Binding a charged helical surface on a Geobacter rubrerythrin domain protein with a nanobody

A surface rich in charged side chains is already well served by water, so a binder has to make up for every polar interaction it displaces. That is the problem at this site on a rubrerythrin diiron-binding domain-containing protein from Geobacter, where helices bearing arginines and aspartates lie beside short loops. Every structure described here, and every gain, loss or lack of change in binding, is a computed estimate rather than a measurement.

Target sequence: MARMSVDMMTVLHKCAEIELKSMELYDLYADCFTHDLDVARMWRRAAREEEDHANQFRLALKMRDGVIREVNLDPCRVEYILKELQFAIDRVKLSCPTLEEAFHSAIKLEEDLSGMHVQYVVDFEDEMCRKFFNALMMDDKIHVSRLREAYDRQTKTRDR

Starting nanobody: EVQLLESGGGEVQPGGSLRLSCAASGFTVSTHIMSWYRQAPGKQREWVSVILRFGGTQYAESVKGRFTISRDNAKNTLYLQMSSLRAEDTAVYYCTSATPSPRDRYDEVIYWGQGTLVTVKP

Structure prediction before any mutation:
């Protein structure tokens, strides 16, 4: 029976923290662009999607022994992403980015987070738990595509 | 209940300066996203500047370098320091306060003041 180790729990807690910091960053972007309600709404949606991702890691942390076989993520990569996120958050609190800068930062962050969702990071012993978490993570590809489409619209408007 | 009262508008010469004030009640200015908008006669309302809860600011390109948004939390008041004023800055200036909607987690609730008129003489 696989037991959740202290190291496994630590990585999962930090994954949840990454998602919560991503949520905070996207809420700050929404705050910066409240003068364009469609843009602000887009950033709010992105923030709530990151909140949903954080909740999935929290749910995985509540699983009993024997449900999770292993956690597949380099702790050094996790720490690097946490530091980069905190830097980004601190910068926005001091000065709002341009919309183009916000999109570039968000797309880069989403690329760095690729493969860090619970269904890829956590190897479930129990098939029903695996199916459950896979269902919760549907349409993550739509999230990245939505950001790229919004960036393309903004770039075309500005590139006359 | 949220109330916003702008003041400090008036007539000024080109190149002159004015300081607009917005006295807030019913909330603390540091807990909301505070902005200035303006509307010139016959034109659509446009955003001017924003100050975030943590102090970060942003400006429309047309005013960047000339206008400074600030707040005084002790007086619960938002300010817009305007300098190097031009004829195109003539407008009614509105103070706004925004906060996330409790009804729709993707929306904002925005409160508006009644505005203060700034006229830059030819």
């Amino acid at each position: 029976m696989a037991r959740m180790s202290v190291d496994m729990m630590t990585v999962l807690h930090k994954c949840a923290e990454i998602e919560l910091k991503s949520m905070e960053l996207y809420d700050l972007y929404a705050d910066c662009f409240t003068h364009d309600l469609d843009v602000a709404r887009m950033w709010r949606r992105a923030a709530r999607e990151e909140e949903d991702h954080a909740n999935q890691f929290r749910l995985a942390l509540k699983m009993r022994d024997g449900v999770i076989r292993e956690v597949n993520l380099d702790p050094c990569r996790v720490e690097y992403i946490l530091k980069e996120l905190q830097f980004a958050i601190d910068r926005v609190k001091l000065s709002c980015p341009t919309l183009e800068e916000a999109f570039h930062s968000a797309i880069k962050l989403e690329e760095d987070l690729s493969g860090m969702h619970v269904q890829y990071v956590v190897d479930f012993e129990d098939e029903m738990c695996r199916k459950f978490f896979n269902a919760l993570m549907m349409d993550d590809k739509i999230h990245v595509s939505r950001l790229r489409e919004a960036y393309d619209r903004q770039t075309k408007t500005r590139d006359r | 209940e949220v109330q916003l009262l702008e003041s400090g508008g008036g007539e000024v010469q080109p190149g002159g300066s004015l300081r607009l004030s917005c006295a807030a009640s019913g909330f603390t200015v540091s807990t909301h996203i505070m902005s200035w908008y303006r509307q010139a006669p016959g034109k659509q309302r446009e955003w001017v500047s924003v100050i975030l809860r943590f102090g970060g600011t942003q400006y429309a390109e047309s005013v960047k370098g000339r206008f400074t948004i600030s707040r005084d939390n002790a007086k619960n008041t938002l300010y817009l320091q305007m300098s190097s004023l031009r004829a195109e800055d003539t407008a009614v200036y509105y103070c706004t306060s925004a906060t996330p909607s409790p009804r729709d987690r993707y929306d904002e609730v925005i409160y508006w003041g009644q505005g203060t008129l700034v006229t830059v003489k030819p």

Residues are numbered sequentially along each chain, without an antibody numbering scheme. In the starting model, the nanobody's CDR3 faces target R41, R44, R45 and R48, CDR2 reaches from target D31 to the stretch from K93 to C96, and framework residues Y37 and W47 rest against target H35. Each candidate is built from and compared with the parent sequence, meaning the best design so far.

The first candidate is T57S in CDR2, and predicted binding is essentially unchanged. The threonine only grazes target L94, S95 and C96, and serine stays just as loosely near L94 and C96. The lost methyl group seems to contribute little, and the parent keeps T57.

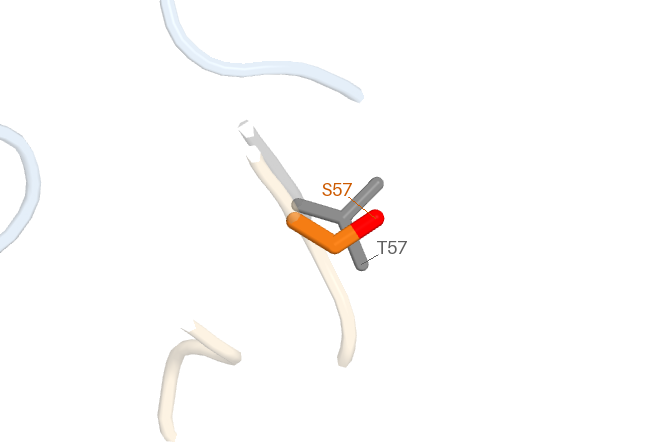
T57S, with no target residue near enough to draw; close-ups show the old side chain in gray, the new one in orange and target residues in blue. The close-ups each come from a single predicted structure, whose polar contacts are dashed; the description keeps to bonds found in a majority of the models.

With Q58I, also in CDR2, predicted binding stays about the same. Glutamine lies against target C96 and hydrogen bonds to its backbone, whereas isoleucine leans on target C32. Elsewhere, binder V50 gains contact with target T34, binder L52 leaves target C96, binder G56 loses its backbone bond to target K93, and binder E108 nears the similarly charged target D31. These shifts may roughly cancel, and Q58 stays.

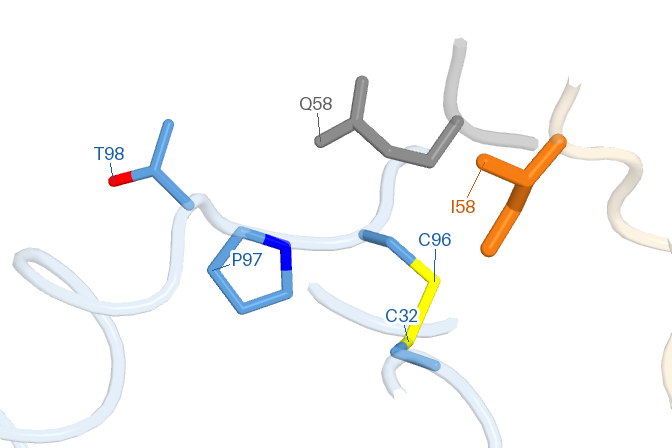
Q58I beside target C32, C96, P97 and T98.

Y106A in CDR3 makes predicted binding much weaker. The tyrosine lies among target R41, R44, R45 and R48, a sensible place for an aromatic ring, since arginine offers both a flat guanidinium group and a hydrocarbon stem. The alanine variant cannot be placed reliably, so the loss of that packing is a likely explanation only.

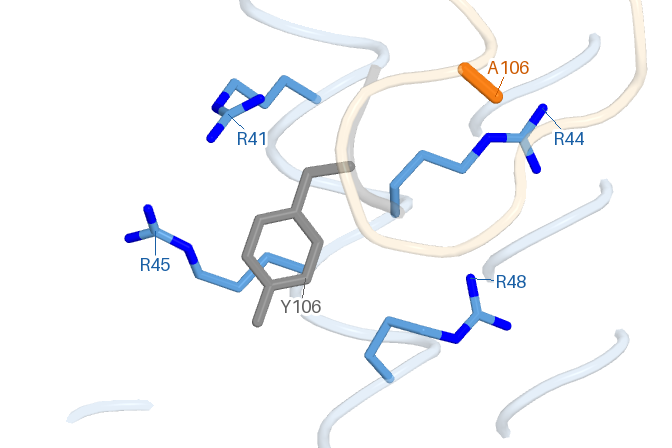
Y106A laid onto the parent's pose, with target R41, R44, R45 and R48.

In CDR1, I33H reduces predicted binding. Isoleucine supplies a nonpolar surface against target D31 and T34. Histidine is flatter and more polar and may fit that space less well, but its modelled position is too uncertain to tell. The parent keeps I33.

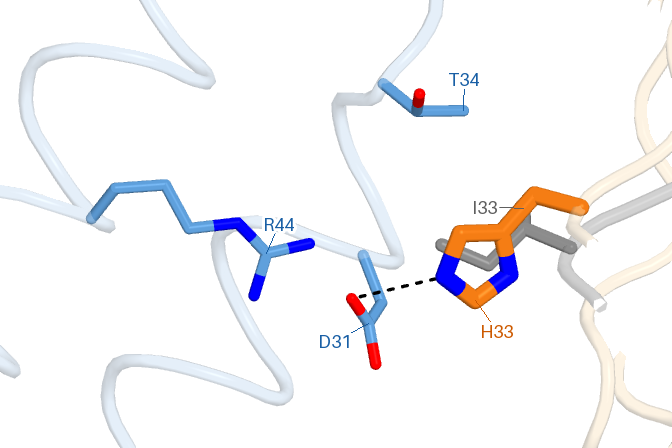
I33H with target D31, T34 and R44.

The next candidate combines L52Y/R53N/P100A, and predicted binding is far weaker. In the parent's CDR2, L52 nestles against target D31, C32 and C96, and R53 forms a salt bridge with target D31, while P100 in CDR3 only brushes target R44. Crowding by tyrosine and loss of the charge pair are both plausible costs. With no dependable pose and several substitutions at once, none can be singled out.

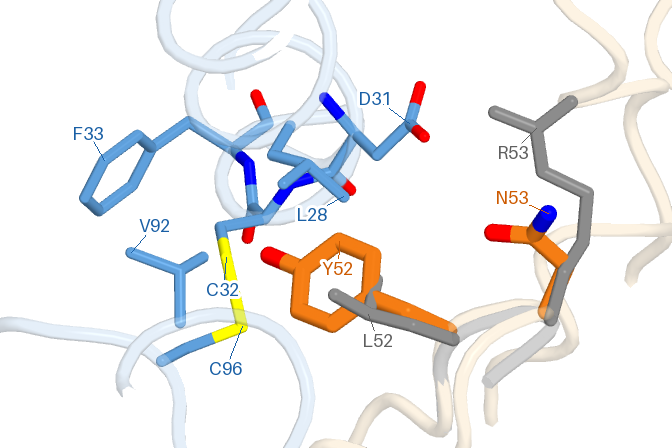
L52Y and R53N laid onto the parent's pose, with target residues including L28, D31, C32 and C96.

Y106R sharply reduces predicted binding. It replaces the ring lying among the target's arginines with another positive charge. Repulsion is a reasonable suspicion, although there is no trustworthy model of the new contacts.

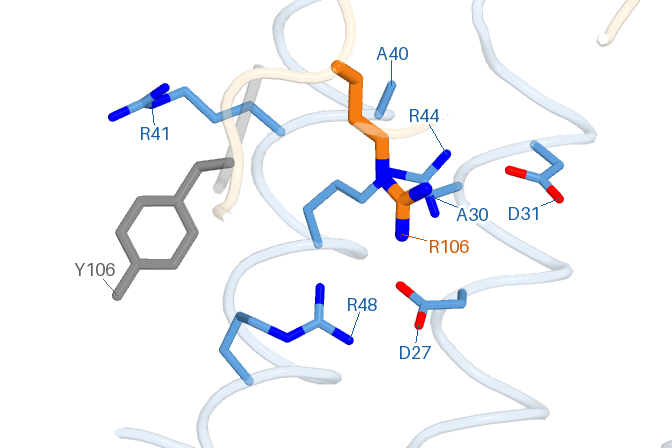
Y106R overlaid on the parent's pose, with target residues including D31, R41, R44 and R48.

For Y106E, predicted binding is also much weaker. Glutamate might look like a natural partner for target R41, R44, R45 and R48, yet no convincing complex emerges. Small, positive and negative replacements all fare badly in this parent, which suggests that the tyrosine provides neutral packing that a complementary charge cannot replace.

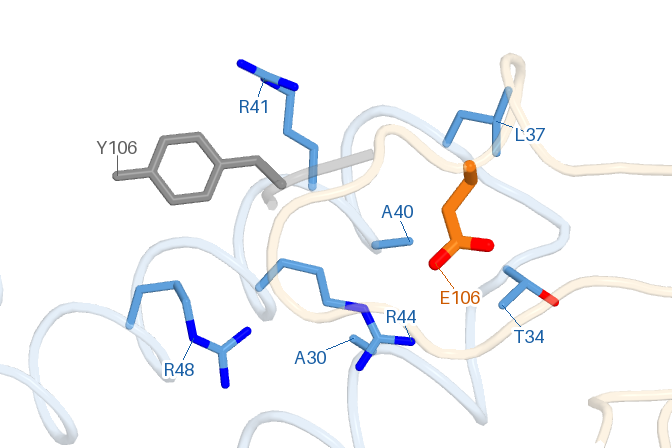
Y106E overlaid on the parent's pose, with target residues including A40, R41, R44 and R48.

Back in CDR2, F54N leaves predicted binding greatly reduced. Phenylalanine rests against target K93, whose long side chain is mostly hydrocarbon. A short polar amide is probably a poor match for that surface, though the variant's placement is unresolved.

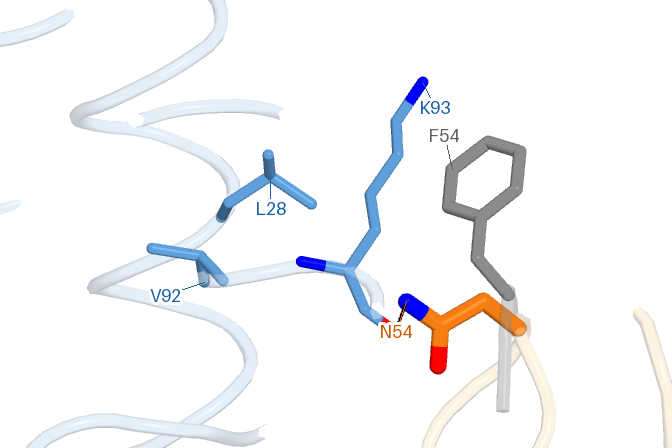
F54N near target L28, V92 and K93.

L52R gives much weaker predicted binding. Leucine sits against target D31, C32 and C96, and although arginine could in principle pair with the aspartate, no reliable pose supports that. The likely difficulty is fitting a long, charged side chain where a compact nonpolar one sits. The parent is still the starting sequence.

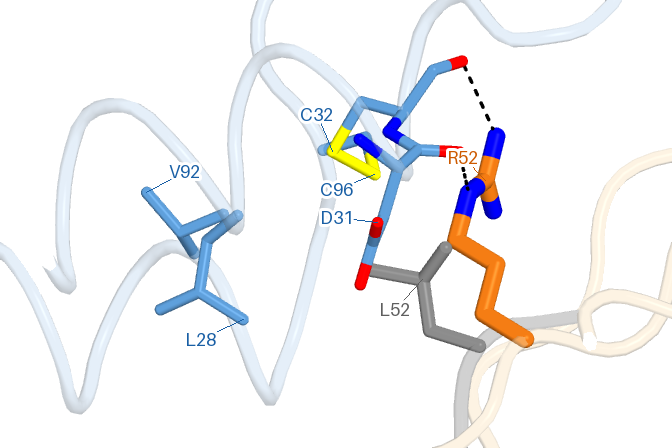
L52R with target L28, D31, C32, V92 and C96.

With E108K in CDR3, predicted binding falls steeply. The glutamate forms a salt bridge with target R44, so lysine would turn an attraction into a repulsion. That reading rests on the parent's contacts, because the variant has no well-defined position on the target.

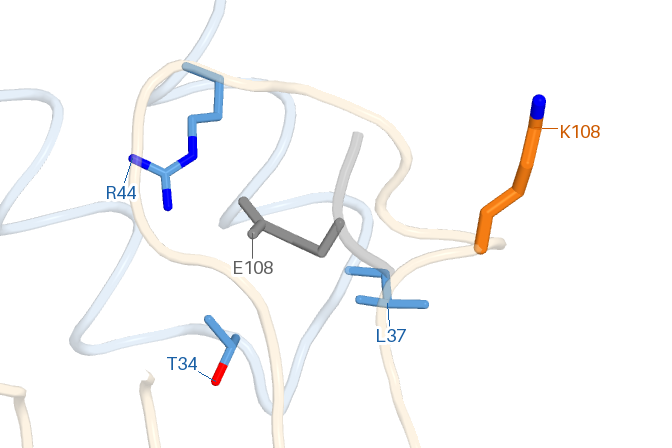
E108K laid onto the parent's pose, with target T34, L37 and R44.

R105L, in the same loop, makes predicted binding far weaker. Binder R105 lies against target R48, so removing a positive charge might have seemed helpful. Arginines can stack on one another, however, and leucine has neither their reach nor their polar tip. The variant gives no dependable pose, and the parent's contact hardly explains so large a loss.

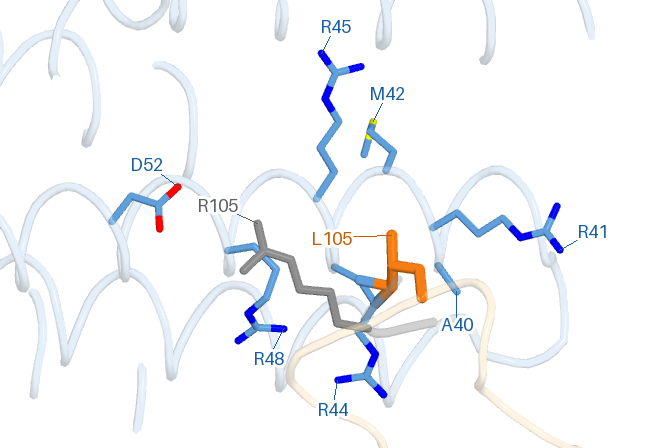
R105L with target residues including R44, R45, R48 and D52.

G56M in CDR2 improves predicted binding. Glycine makes a backbone-to-backbone hydrogen bond with target K93, while methionine instead lays its flexible side chain over target S95 and C96. Target C96 also loses its contact with binder L52 and its backbone hydrogen bond with binder Q58. The added packing apparently outweighs these losses, and G56M enters the parent sequence.

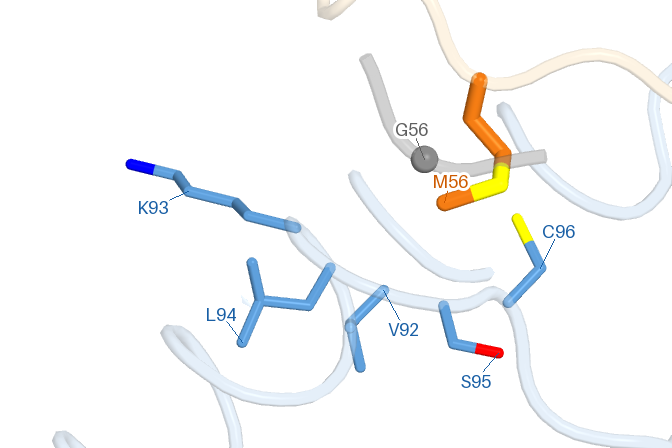
G56M beside target V92, K93, L94, S95 and C96.

On this parent, F54A weakens predicted binding. The phenylalanine here touches target L28 as well as K93, and alanine makes no consistent contact with the target. Lost nonpolar surface is the probable cost, so F54 stays.

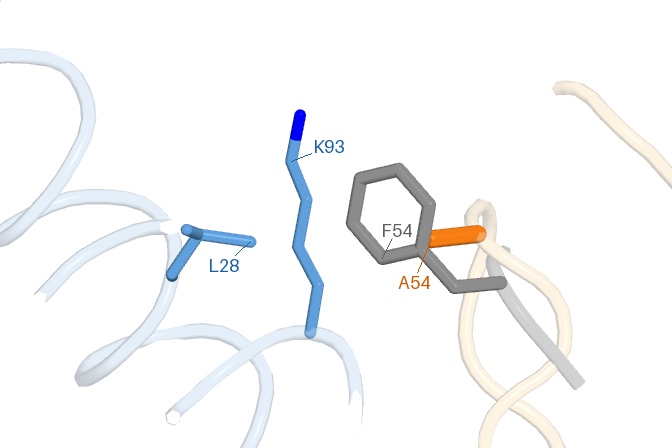
F54A with target L28 and K93.

The next substitution is E108Y, and predicted binding is stronger. The salt bridge with target R44 goes, but tyrosine fits against target A30, T34, A40 and R44 and hydrogen bonds to both the backbone and the side chain of target D31. A ring that covers small residues while anchoring its hydroxyl plausibly offers more than an exposed ion pair.

Its neighbours adjust too. Binder P100 settles against target R44, and binder R105 bonds to that arginine through its backbone while coming close to the positive charge of target R48. Binder R53 is no longer near the like charge of target R44, binder I33 loses target T34, and binder D104 loses its salt bridge with target R41. The parent now carries G56M/E108Y.

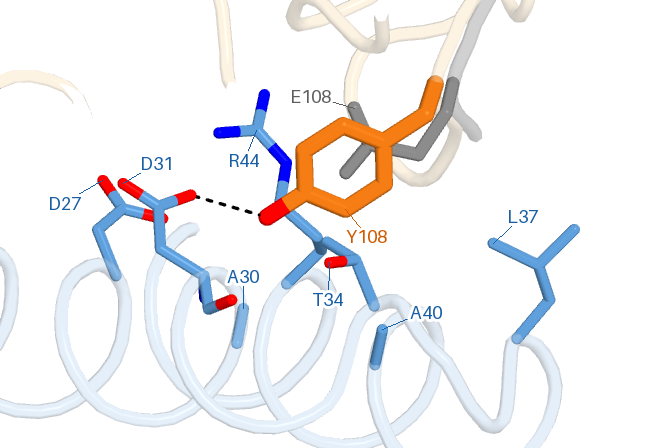
E108Y with target residues including A30, D31, T34, A40 and R44.

For R53K/R105N/Y108H, predicted binding is greatly reduced. Binder K53 scarcely reaches target D31, where arginine made a salt bridge. Binder N105 still touches target R48 but lacks the parent's backbone bond to target R44 and salt bridge with target D52. Binder H108 contacts target A40 and hydrogen bonds to target R44, giving up A30, T34 and the bonds to D31. Some contacts return elsewhere, including the bridge from binder D104 to target R41. A looser hold on target D31 may matter, but the substitutions cannot be judged separately, and none is kept.

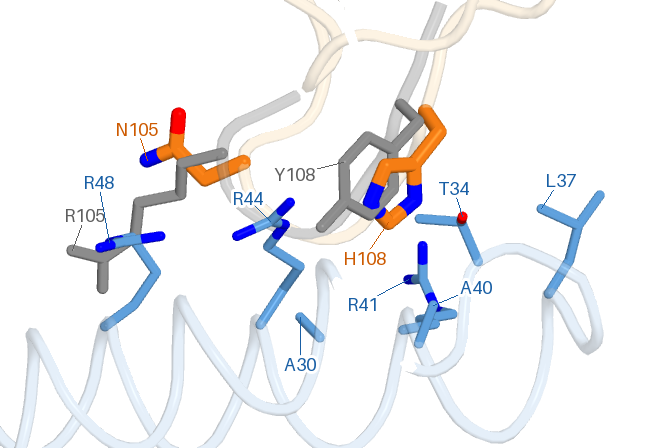
Y108H and R105N with target residues including A30, T34, A40, R44 and R48.

F54P/M56G/Q58G, all in CDR2, gives stronger predicted binding. Proline keeps the contacts that phenylalanine had with target L28 and K93. Binder G56 trades methionine's contact with target C96 for the backbone bond to target K93, and binder G58 only skims C96. Meanwhile, binder T57 gains a backbone-to-backbone bond with target L94, and binder L52 and Y37 regain target C96 and H35, respectively. Binder R105 loses its bridge to target D52, and binder D107 no longer lies against target R41.

Proline restricts a backbone and glycine frees it, so together they may let CDR2 pair more closely with the target's main chain. The credit belongs to the set, especially as methionine was preferred at position 56 in the earlier loop. All three substitutions pass into the parent.

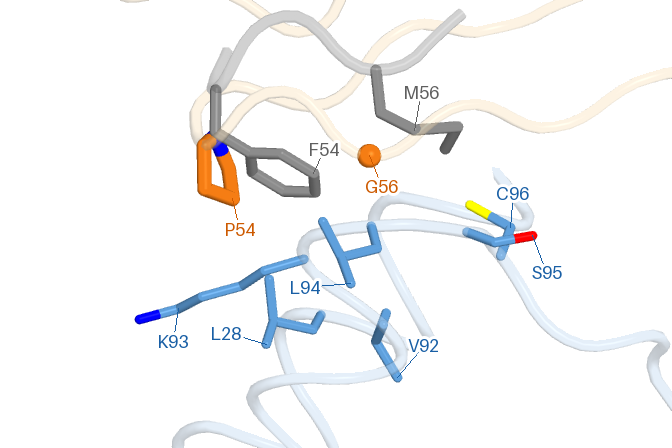
M56G and F54P with target L28 and V92 through C96.

With Y106Q, predicted binding is about unchanged. Tyrosine spans target R41, R44, R45 and R48, whereas glutamine keeps only R45, so the contacts do not explain the tolerance. Glutamine may be a more acceptable neutral replacement than alanine, or this parent, with Y108 and a remodelled CDR2, may depend less on position 106. The parent retains Y106.

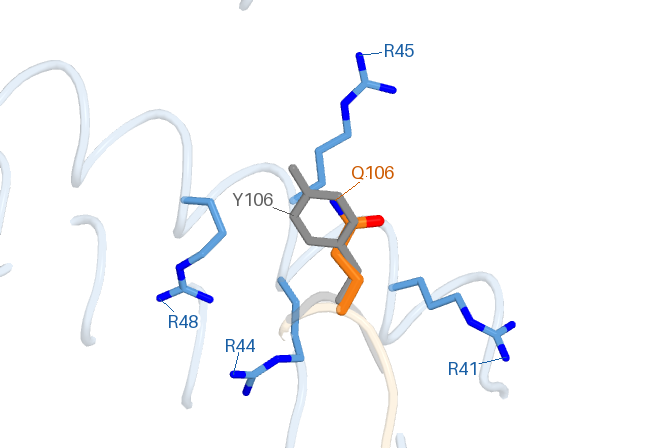
Y106Q with target R41, R44, R45 and R48.

P54A makes no clear difference to predicted binding. Alanine still touches target K93 but loses L28, and binder R53 moves near the like charge of target R44. Alanine made no steady contact in the earlier loop, so the present one may hold a small side chain closer to the target. The proline ring itself appears dispensable, though P54 stays.

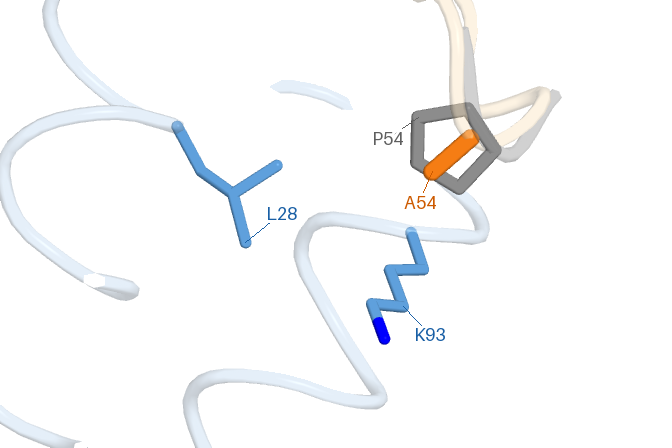
P54A with target L28 and K93.

The best design overall is the one produced by F54P/M56G/Q58G. Because position 56 returns to glycine, it differs from the start by F54P/Q58G/E108Y. Its predicted binding is much stronger than that of the starting nanobody, and its interface is modelled with confidence.

Final sequence: EVQLLESGGGEVQPGGSLRLSCAASGFTVSTHIMSWYRQAPGKQREWVSVILRPGGTGYAESVKGRFTISRDNAKNTLYLQMSSLRAEDTAVYYCTSATPSPRDRYDYVIYWGQGTLVTVKP

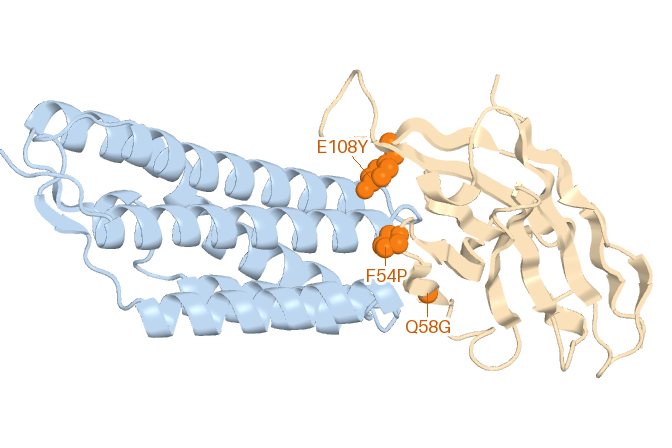
The whole final complex, with the target in pale blue, the binder in pale orange and side chains that differ from the start as orange spheres.

On the target's helices, the predictions favor a tyrosine at binder position 108 that covers target A30, T34, A40 and R44 and hydrogen bonds to D31. Around that same aspartate, they favor aliphatic side chains at binder I33 and L52, with R53 supplying a salt bridge. The target's arginines are met by binder R105 and Y106, although glutamine is tolerated at 106 in the best design, and binder D104 pairs with target R41 in the final model.

Along target K93 to C96, the favored CDR2 makes backbone hydrogen bonds through G56 and T57, with glycine at 58 and a nonpolar residue at 54 whose required size depends on the surrounding loop. Binder Y37 and W47 against target H35, and binder I110 against target L37, complete the modelled interface but are untested by substitution. The predictions argue against histidine at binder position 33, arginine at 52, asparagine at 54, leucine at 105, alanine or either charge at 106, and lysine at 108. Despite all the charge on this surface, they favor close packing and well-placed hydrogen bonds over charge matching alone.